Editing an antibody Fv against SSC5D

An arginine, contacted by both the first and third heavy-chain loops of the starting antibody, stood out in this site. It belonged to soluble scavenger receptor cysteine-rich domain-containing protein SSC5D, from Clupeocephala. All structures and binding effects described here were predicted by computation, not measured.

Target sequence: GKEWCLFWTRIWTLNIRLVNGISTCSGRVEVFRDGQWGTVFDDGWDLTDAAVVCREMGCGDAIEAIGGAYFGQGAGQIFMGSVNCLGNETILSACESRRKGMYDHSKDAGVICDRK

Starting heavy and light variable domains: VH: EVQLQQSGAELVKPGASVKLSCTASGFTSTNSYNHWVKQRPEQGLEWIGRIYPGSGKTRYDPKFQGKATITADTSSNSAYLQVSSLTSEDTAVYYCARDDGDDDAMHYWGQGTSVTVSS VL: DIQMTQTTSSLSASLGDRVTISCRASQDIGNNLNWYQQKPDGTVKLLIYYADELQSGVPSRFSGSGSGTDYSLTISNLEQEDVATYFCQQGDYPPYTFGGGTKLEIK

The two are predicted to dock like this:
Amino acid sequence: GKEWCLFWTRIWTLNIRLVNGISTCSGRVEVFRDGQWGTVFDDGWDLTDAAVVCREMGCGDAIEAIGGAYFGQGAGQIFMGSVNCLGNETILSACESRRKGMYDHSKDAGVICDRK
Amino acid sequence: EVQLQQSGAELVKPGASVKLSCTASGFTSTNSYNHWVKQRPEQGLEWIGRIYPGSGKTRYDPKFQGKATITADTSSNSAYLQVSSLTSEDTAVYYCARDDGDDDAMHYWGQGTSVTVSS
Amino acid sequence: DIQMTQTTSSLSASLGDRVTISCRASQDIGNNLNWYQQKPDGTVKLLIYYADELQSGVPSRFSGSGSGTDYSLTISNLEQEDVATYFCQQGDYPPYTFGGGTKLEIK
Repeated sequence: GKEWCLFWTRIWTLNIRLVNGISTCSGRVEVFRDGQWGTVFDDGWDLTDAAVVCREMGCGDAIEAIGGAYFGQGAGQIFMGSVNCLGNETILSACESRRKGMYDHSKDAGVICDRK
Repeated sequence: EVQLQQSGAELVKPGASVKLSCTASGFTSTNSYNHWVKQRPEQGLEWIGRIYPGSGKTRYDPKFQGKATITADTSSNSAYLQVSSLTSEDTAVYYCARDDGDDDAMHYWGQGTSVTVSS
Repeated sequence: DIQMTQTTSSLSASLGDRVTISCRASQDIGNNLNWYQQKPDGTVKLLIYYADELQSGVPSRFSGSGSGTDYSLTISNLEQEDVATYFCQQGDYPPYTFGGGTKLEIK
């Protein structure tokens, strides 16, 4: 087909990434906020929250919401704690949450999504 | 003004269950958790757990898992604590509290409900 | 679980005194330390959150300080209505545990 008909006017900018997983569809959840990457706290992290992440990443359904820094400890601020997604959000940062003022990353949250 | 009104004192028999209520008024935040706290006679405060009323998502101290059940009813702006299989160790004052949606501190407290378990 | 320790269970002081109540966490809690007042009638209210933030409506004679594992509540110019038991609490990770309390009496 015609390539100029397929190029896009929208630049895909993700303010979320999955780090240190087996694939691009698993790993520690990191959020870009205030010019830097930070992490998500596992103090309420569940499959409903993971589903929002997996969908935002284009990675299908969530298989597992995992905590305890299973995918290793991150760095920086913990931007989202007590995450409370309803499940219909299009991006993780639209879910209700609280910023944590701590830097102990032993409780960093992660996901495992269906797509490999 | 934010107020939390708790149900009245309960005198109950061992082995029974009790369900306590807490009704909030004057709240302006939608991102607030209800918390429950236990205080046995002449003892300190113990955090039982919390609920986010919008989703029903709960978190409990493991010591109360299976003993306490926290629920909420958003239409009546109420939260509930059920304590099951009552023993003398459950004799206590039970407080409800709410945070303000921005931090984890319990900014607002109910007056407490006294539960006495006796045969 | 994060343990919160208030080594002083009771203290007595005179009107107008400055008193300090200490609280220690079993691990770094990132300044997520709250102070509550429980009056003799059982009424509980928040005084300080995030180690040093004063709750609305609380007199400025109450102040908090500390970081890491060590925290303090200071009451300046002690008044009769300050007779109460004071509890610290960590809000860092559930369960949100309390210290054992410090009962304040006025001579």

Numbering runs sequentially along each chain, so the arginine was target R98. Each variant carried one edit and was compared with the parent sequence, the best design up to that point.

The first variant was heavy D102→E, in CDR-H3, where the aspartate had no steady target contact. The prediction was that binding would stay about the same. The glutamate found no lasting partner either, so its extra length apparently offered nothing, and the edit was set aside.

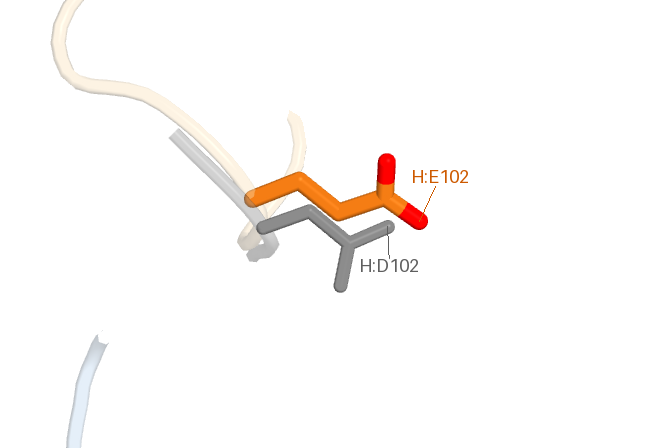
Heavy D102→E, with the old side chain gray and the new one orange; target residues, blue in these close-ups, were too distant to draw here. Here and below, any dashes link polar atoms that lie close in one sampled model; the text follows the consensus of the predictions, so the two can differ.

Light D92→Y replaced a CDR-L3 aspartate that only grazed target F41, K100 and M102. The computed binding verdict was an improvement. The tyrosine packed against target F41, M102 and D104 and hydrogen-bonded to that D104. Its ring probably suited the nonpolar surfaces, while its hydroxyl could satisfy the neighboring acid. This variant became the parent sequence.

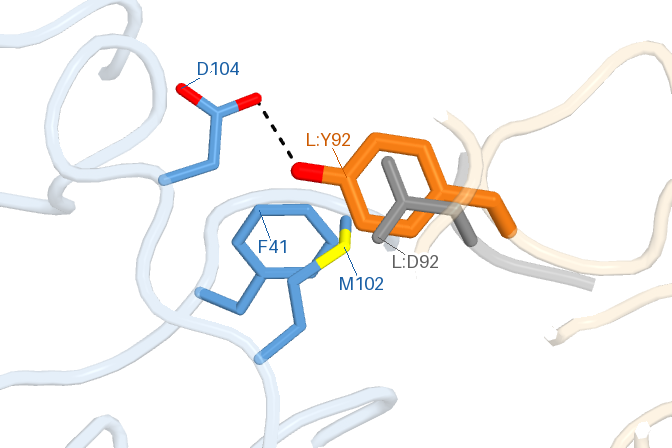
Light D92→Y with target F41, M102 and D104.

Light Y92→E exchanged that ring, with its contacts to target F41, M102 and D104, for an acid. Checked in silico, it looked like a large downgrade. The glutamate lay against target K100 and M102 and made hydrogen bonds involving backbone atoms at K100, G101 and M102, but no longer reached F41 or D104. Both acids tried here trailed tyrosine, suggesting that aromatic packing mattered more than added polar contacts. Tyrosine stayed.

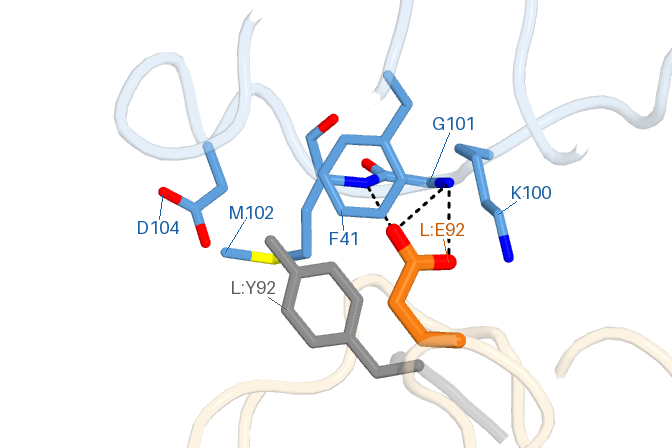
Light Y92→E with target F41, K100, G101, M102 and D104.

Heavy D103→Y altered a CDR-H3 residue whose backbone hydrogen-bonded to target R98. Modelling suggested essentially unchanged binding. The tyrosine only brushed R98 and the bond disappeared, so that bond seemed dispensable in this setting. The parent sequence was kept.

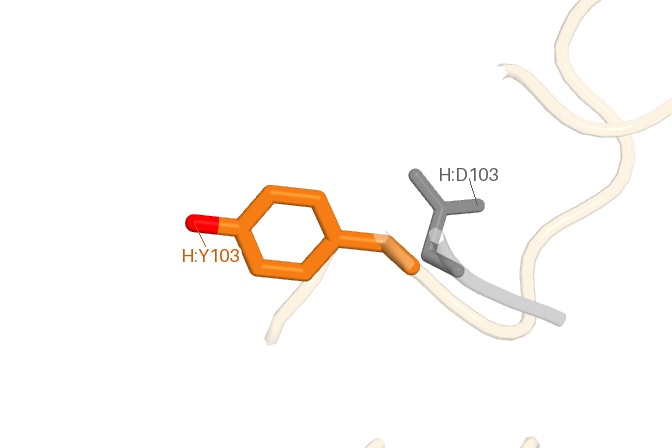
Heavy D103→Y, with no target residue near enough to draw.

Heavy D104→I removed an aspartate that formed salt bridges with target R98 and K100 but sat near the like-charged target D43. The predicted verdict on binding was steady. Isoleucine made only glancing contact with target S82 and R98, and heavy D99 also lost its bridge to R98. Meanwhile, heavy D102 paired with target R99, and light N32 bonded to target R98 and G101. These gains and relief from repulsion may have offset the losses. The edit was not adopted.

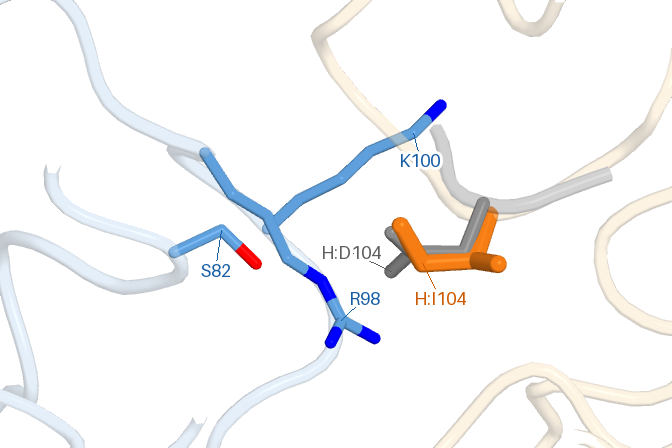
Heavy D104→I with target S82, R98 and K100.

Light G91→E added a side chain to a CDR-L3 glycine in faint contact with target K100. In the model, this looked like a downgrade. The glutamate bonded to K100 through its own backbone, without a salt bridge, while heavy R50 and light P94 lost their contacts with target D43. The added bulk may have shifted the neighboring loops. Glycine was retained.

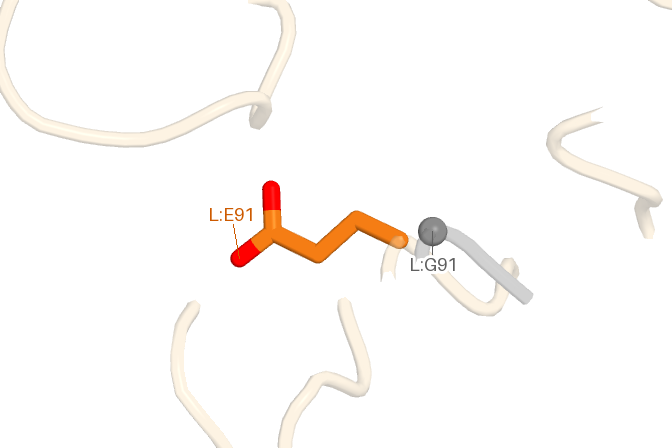
Light G91→E, with no target residue close enough to show.

Heavy G54→R changed a CDR-H2 glycine that just reached target L86. The expectation from modelling was stronger binding. Arginine lay against L86 and formed a salt bridge with target E96, although light Y92 lost its packing with target F41. A long aliphatic stem ending in a positive charge plausibly suited a leucine beside an acid. This variant, also carrying light Y92, became the parent sequence.

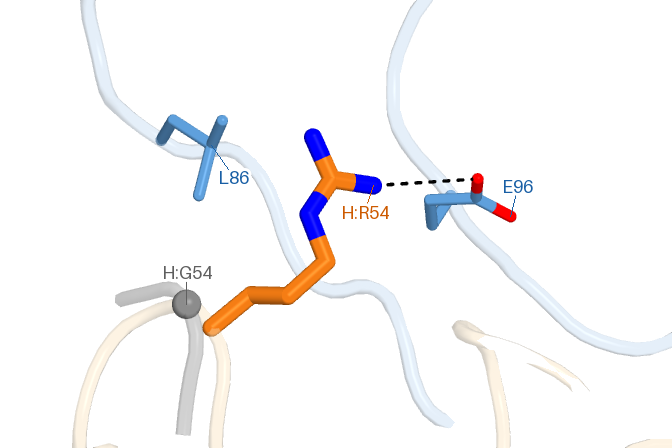
Heavy G54→R with target L86 and E96.

Heavy D99→Y replaced a CDR-H3 aspartate salt-bridged to target R98. Predicted binding came out far worse. The tyrosine packed against R98 and hydrogen-bonded to it, but heavy N31 lost its bonds to target S97 and R98. A bulky neutral ring was apparently a poor substitute for a compact countercharge, and the edit was dropped.

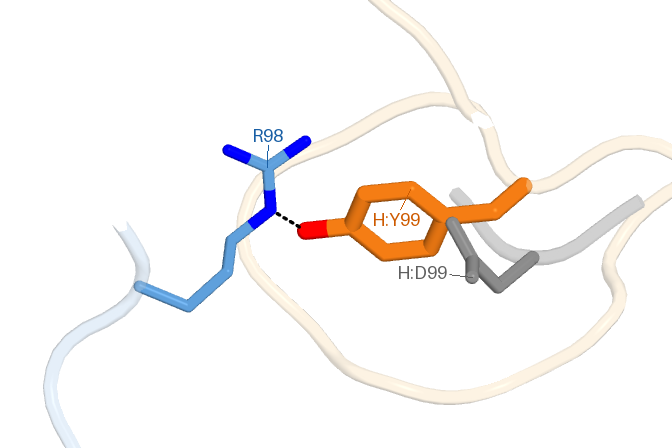
Heavy D99→Y with target R98.

Heavy D103→S put a small polar residue in place of the aspartate whose backbone bonded to target R98. The computational check pointed to a large downgrade. Serine scarcely met R98, and contacts vanished between heavy N31 and target S97, heavy Y33 and target S82, and heavy R54 and target E96. Tyrosine had lost the same backbone bond without penalty, albeit in an earlier parent sequence, so that bond alone could not explain the result. Aspartate stayed.

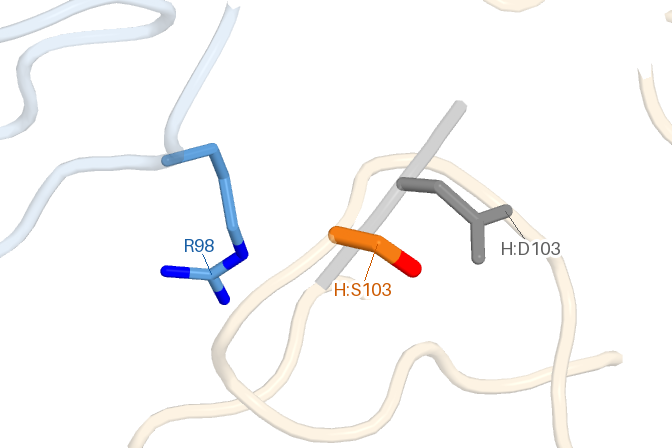
Heavy D103→S with target R98.

Heavy Y52→K swapped a CDR-H2 ring that rested against target N84 and E96 for a flexible, positive side chain. The prediction was much weaker binding. Lysine kept contact with N84 and gained a salt bridge to E96, but heavy Y33 came away from target S82. With heavy R54 already pairing with E96, a second positive charge probably could not repay the loss of the ring. The parent sequence stood.

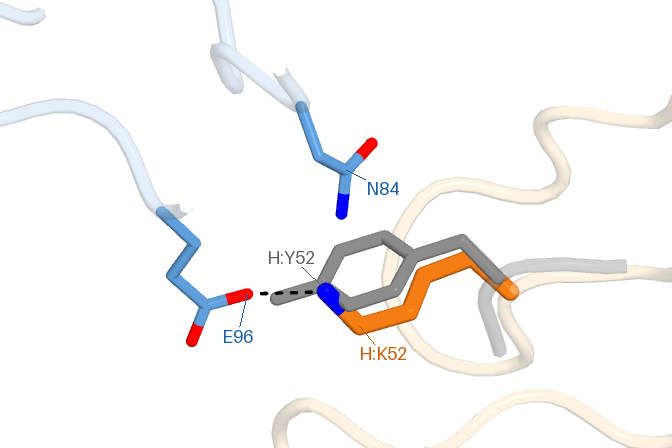
Heavy Y52→K with target N84 and E96.

Heavy Y33→P edited a CDR-H1 tyrosine that packed against target S82 and R98 and hydrogen-bonded to target N84. The modelled verdict was sharply worsened binding. Proline kept only the R98 contact, and heavy N31 lost its bonds to target S97 and R98. Shorter reach and a constrained backbone could both have contributed. Tyrosine was kept.

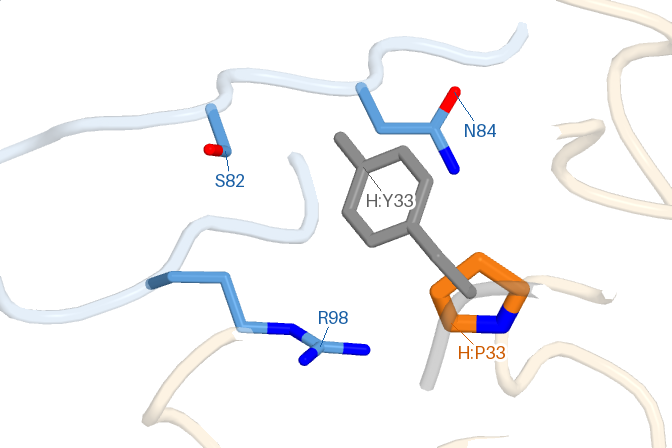
Heavy Y33→P with target S82, N84 and R98.

Heavy N31→Q lengthened a CDR-H1 residue that touched target E96, bonded to the backbone of target S97, and used its own backbone to bond to target R98. In silico, it looked like a wash. Glutamine kept the E96 and R98 contacts but missed S97. New hydrogen bonds from heavy Y52 to target E96 and heavy S55 to target N84 may have compensated. The edit was not carried forward.

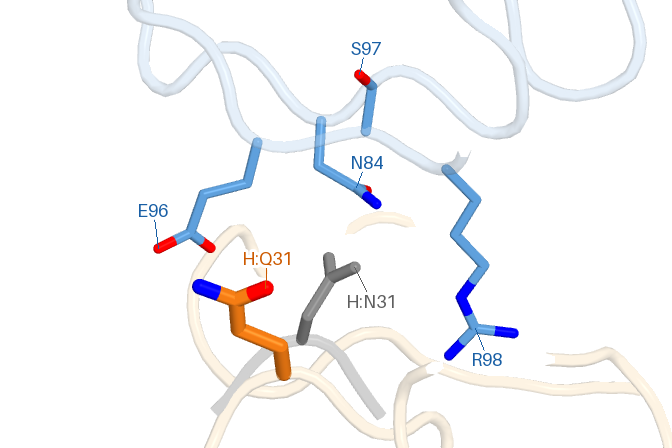
Heavy N31→Q with target N84, E96, S97 and R98.

Heavy D99→L placed a nonpolar side chain where aspartate paired with target R98. Binding was expected to weaken greatly. Leucine leaned against R98 without answering its charge, and heavy Y33 lost its packing there. Together with the tyrosine result, this suggested a preference for a small acid, so aspartate remained.

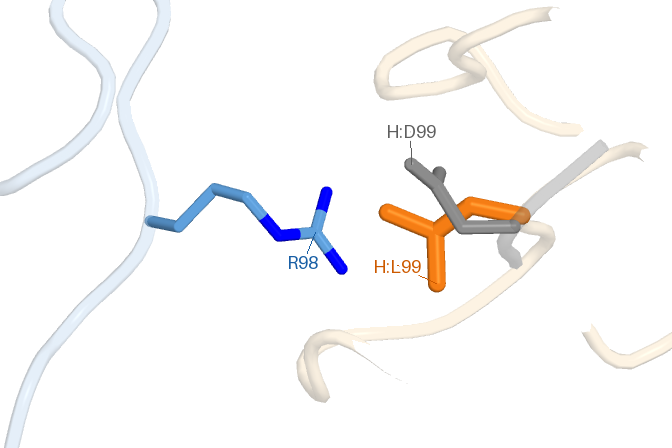
Heavy D99→L with target R98.

Heavy S32→L enlarged a CDR-H1 serine that had only marginal contact with target R98. The computed verdict was far poorer binding. Leucine engaged R98 no more closely, so its direct contacts did not explain the drop. Hydrogen bonds shifted at heavy N31, Y33 and R50, hinting that the larger residue disturbed the loops. It was discarded.

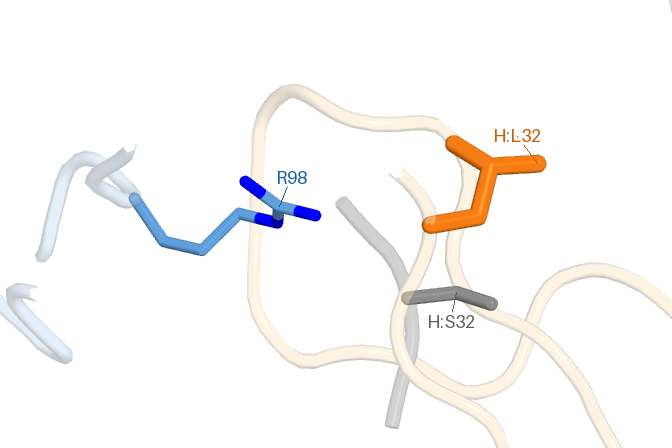
Heavy S32→L with target R98.

The best design overall combined light D92→Y and heavy G54→R. It was predicted to bind far better than the starting antibody, with a confidently modelled interface.

Final sequences: VH: EVQLQQSGAELVKPGASVKLSCTASGFTSTNSYNHWVKQRPEQGLEWIGRIYPRSGKTRYDPKFQGKATITADTSSNSAYLQVSSLTSEDTAVYYCARDDGDDDAMHYWGQGTSVTVSS VL: DIQMTQTTSSLSASLGDRVTISCRASQDIGNNLNWYQQKPDGTVKLLIYYADELQSGVPSRFSGSGSGTDYSLTISNLEQEDVATYFCQQGYYPPYTFGGGTKLEIK

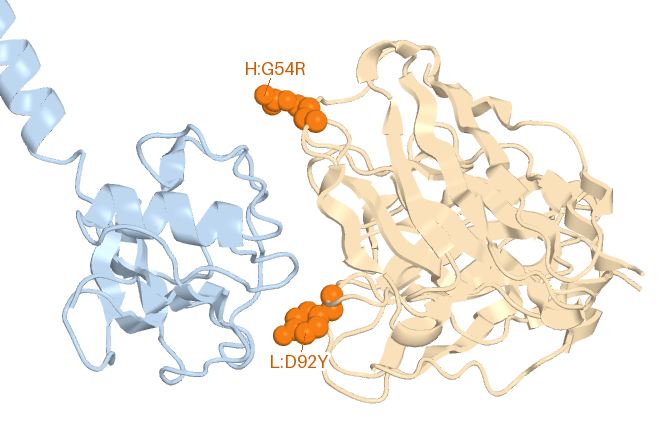
The final complex, with the target pale blue, the binder pale orange and the side chains that differ from the start as orange spheres.

For this target, the predictions favored a small acid at heavy 99 and a tyrosine at heavy 33 around target R98. They favored tyrosine at heavy 52 against target N84 and E96, arginine at heavy 54 spanning target L86 and E96, and tyrosine at light 92 beside target M102 and D104. Heavy R50 and K57 and light Y93 and P94 engaged the acid-rich stretch from target F41 to D49, though they were never varied. Individual edits at heavy 31, 102 and 104 were tolerated without gain. The predictions argued against acids at light 91 or 92, bulky neutral residues at heavy 99, leucine at heavy 32, proline at heavy 33, lysine at heavy 52 and serine at heavy 103. The clearest gains came where a residue that had hardly reached the target acquired both packing and a matching polar partner.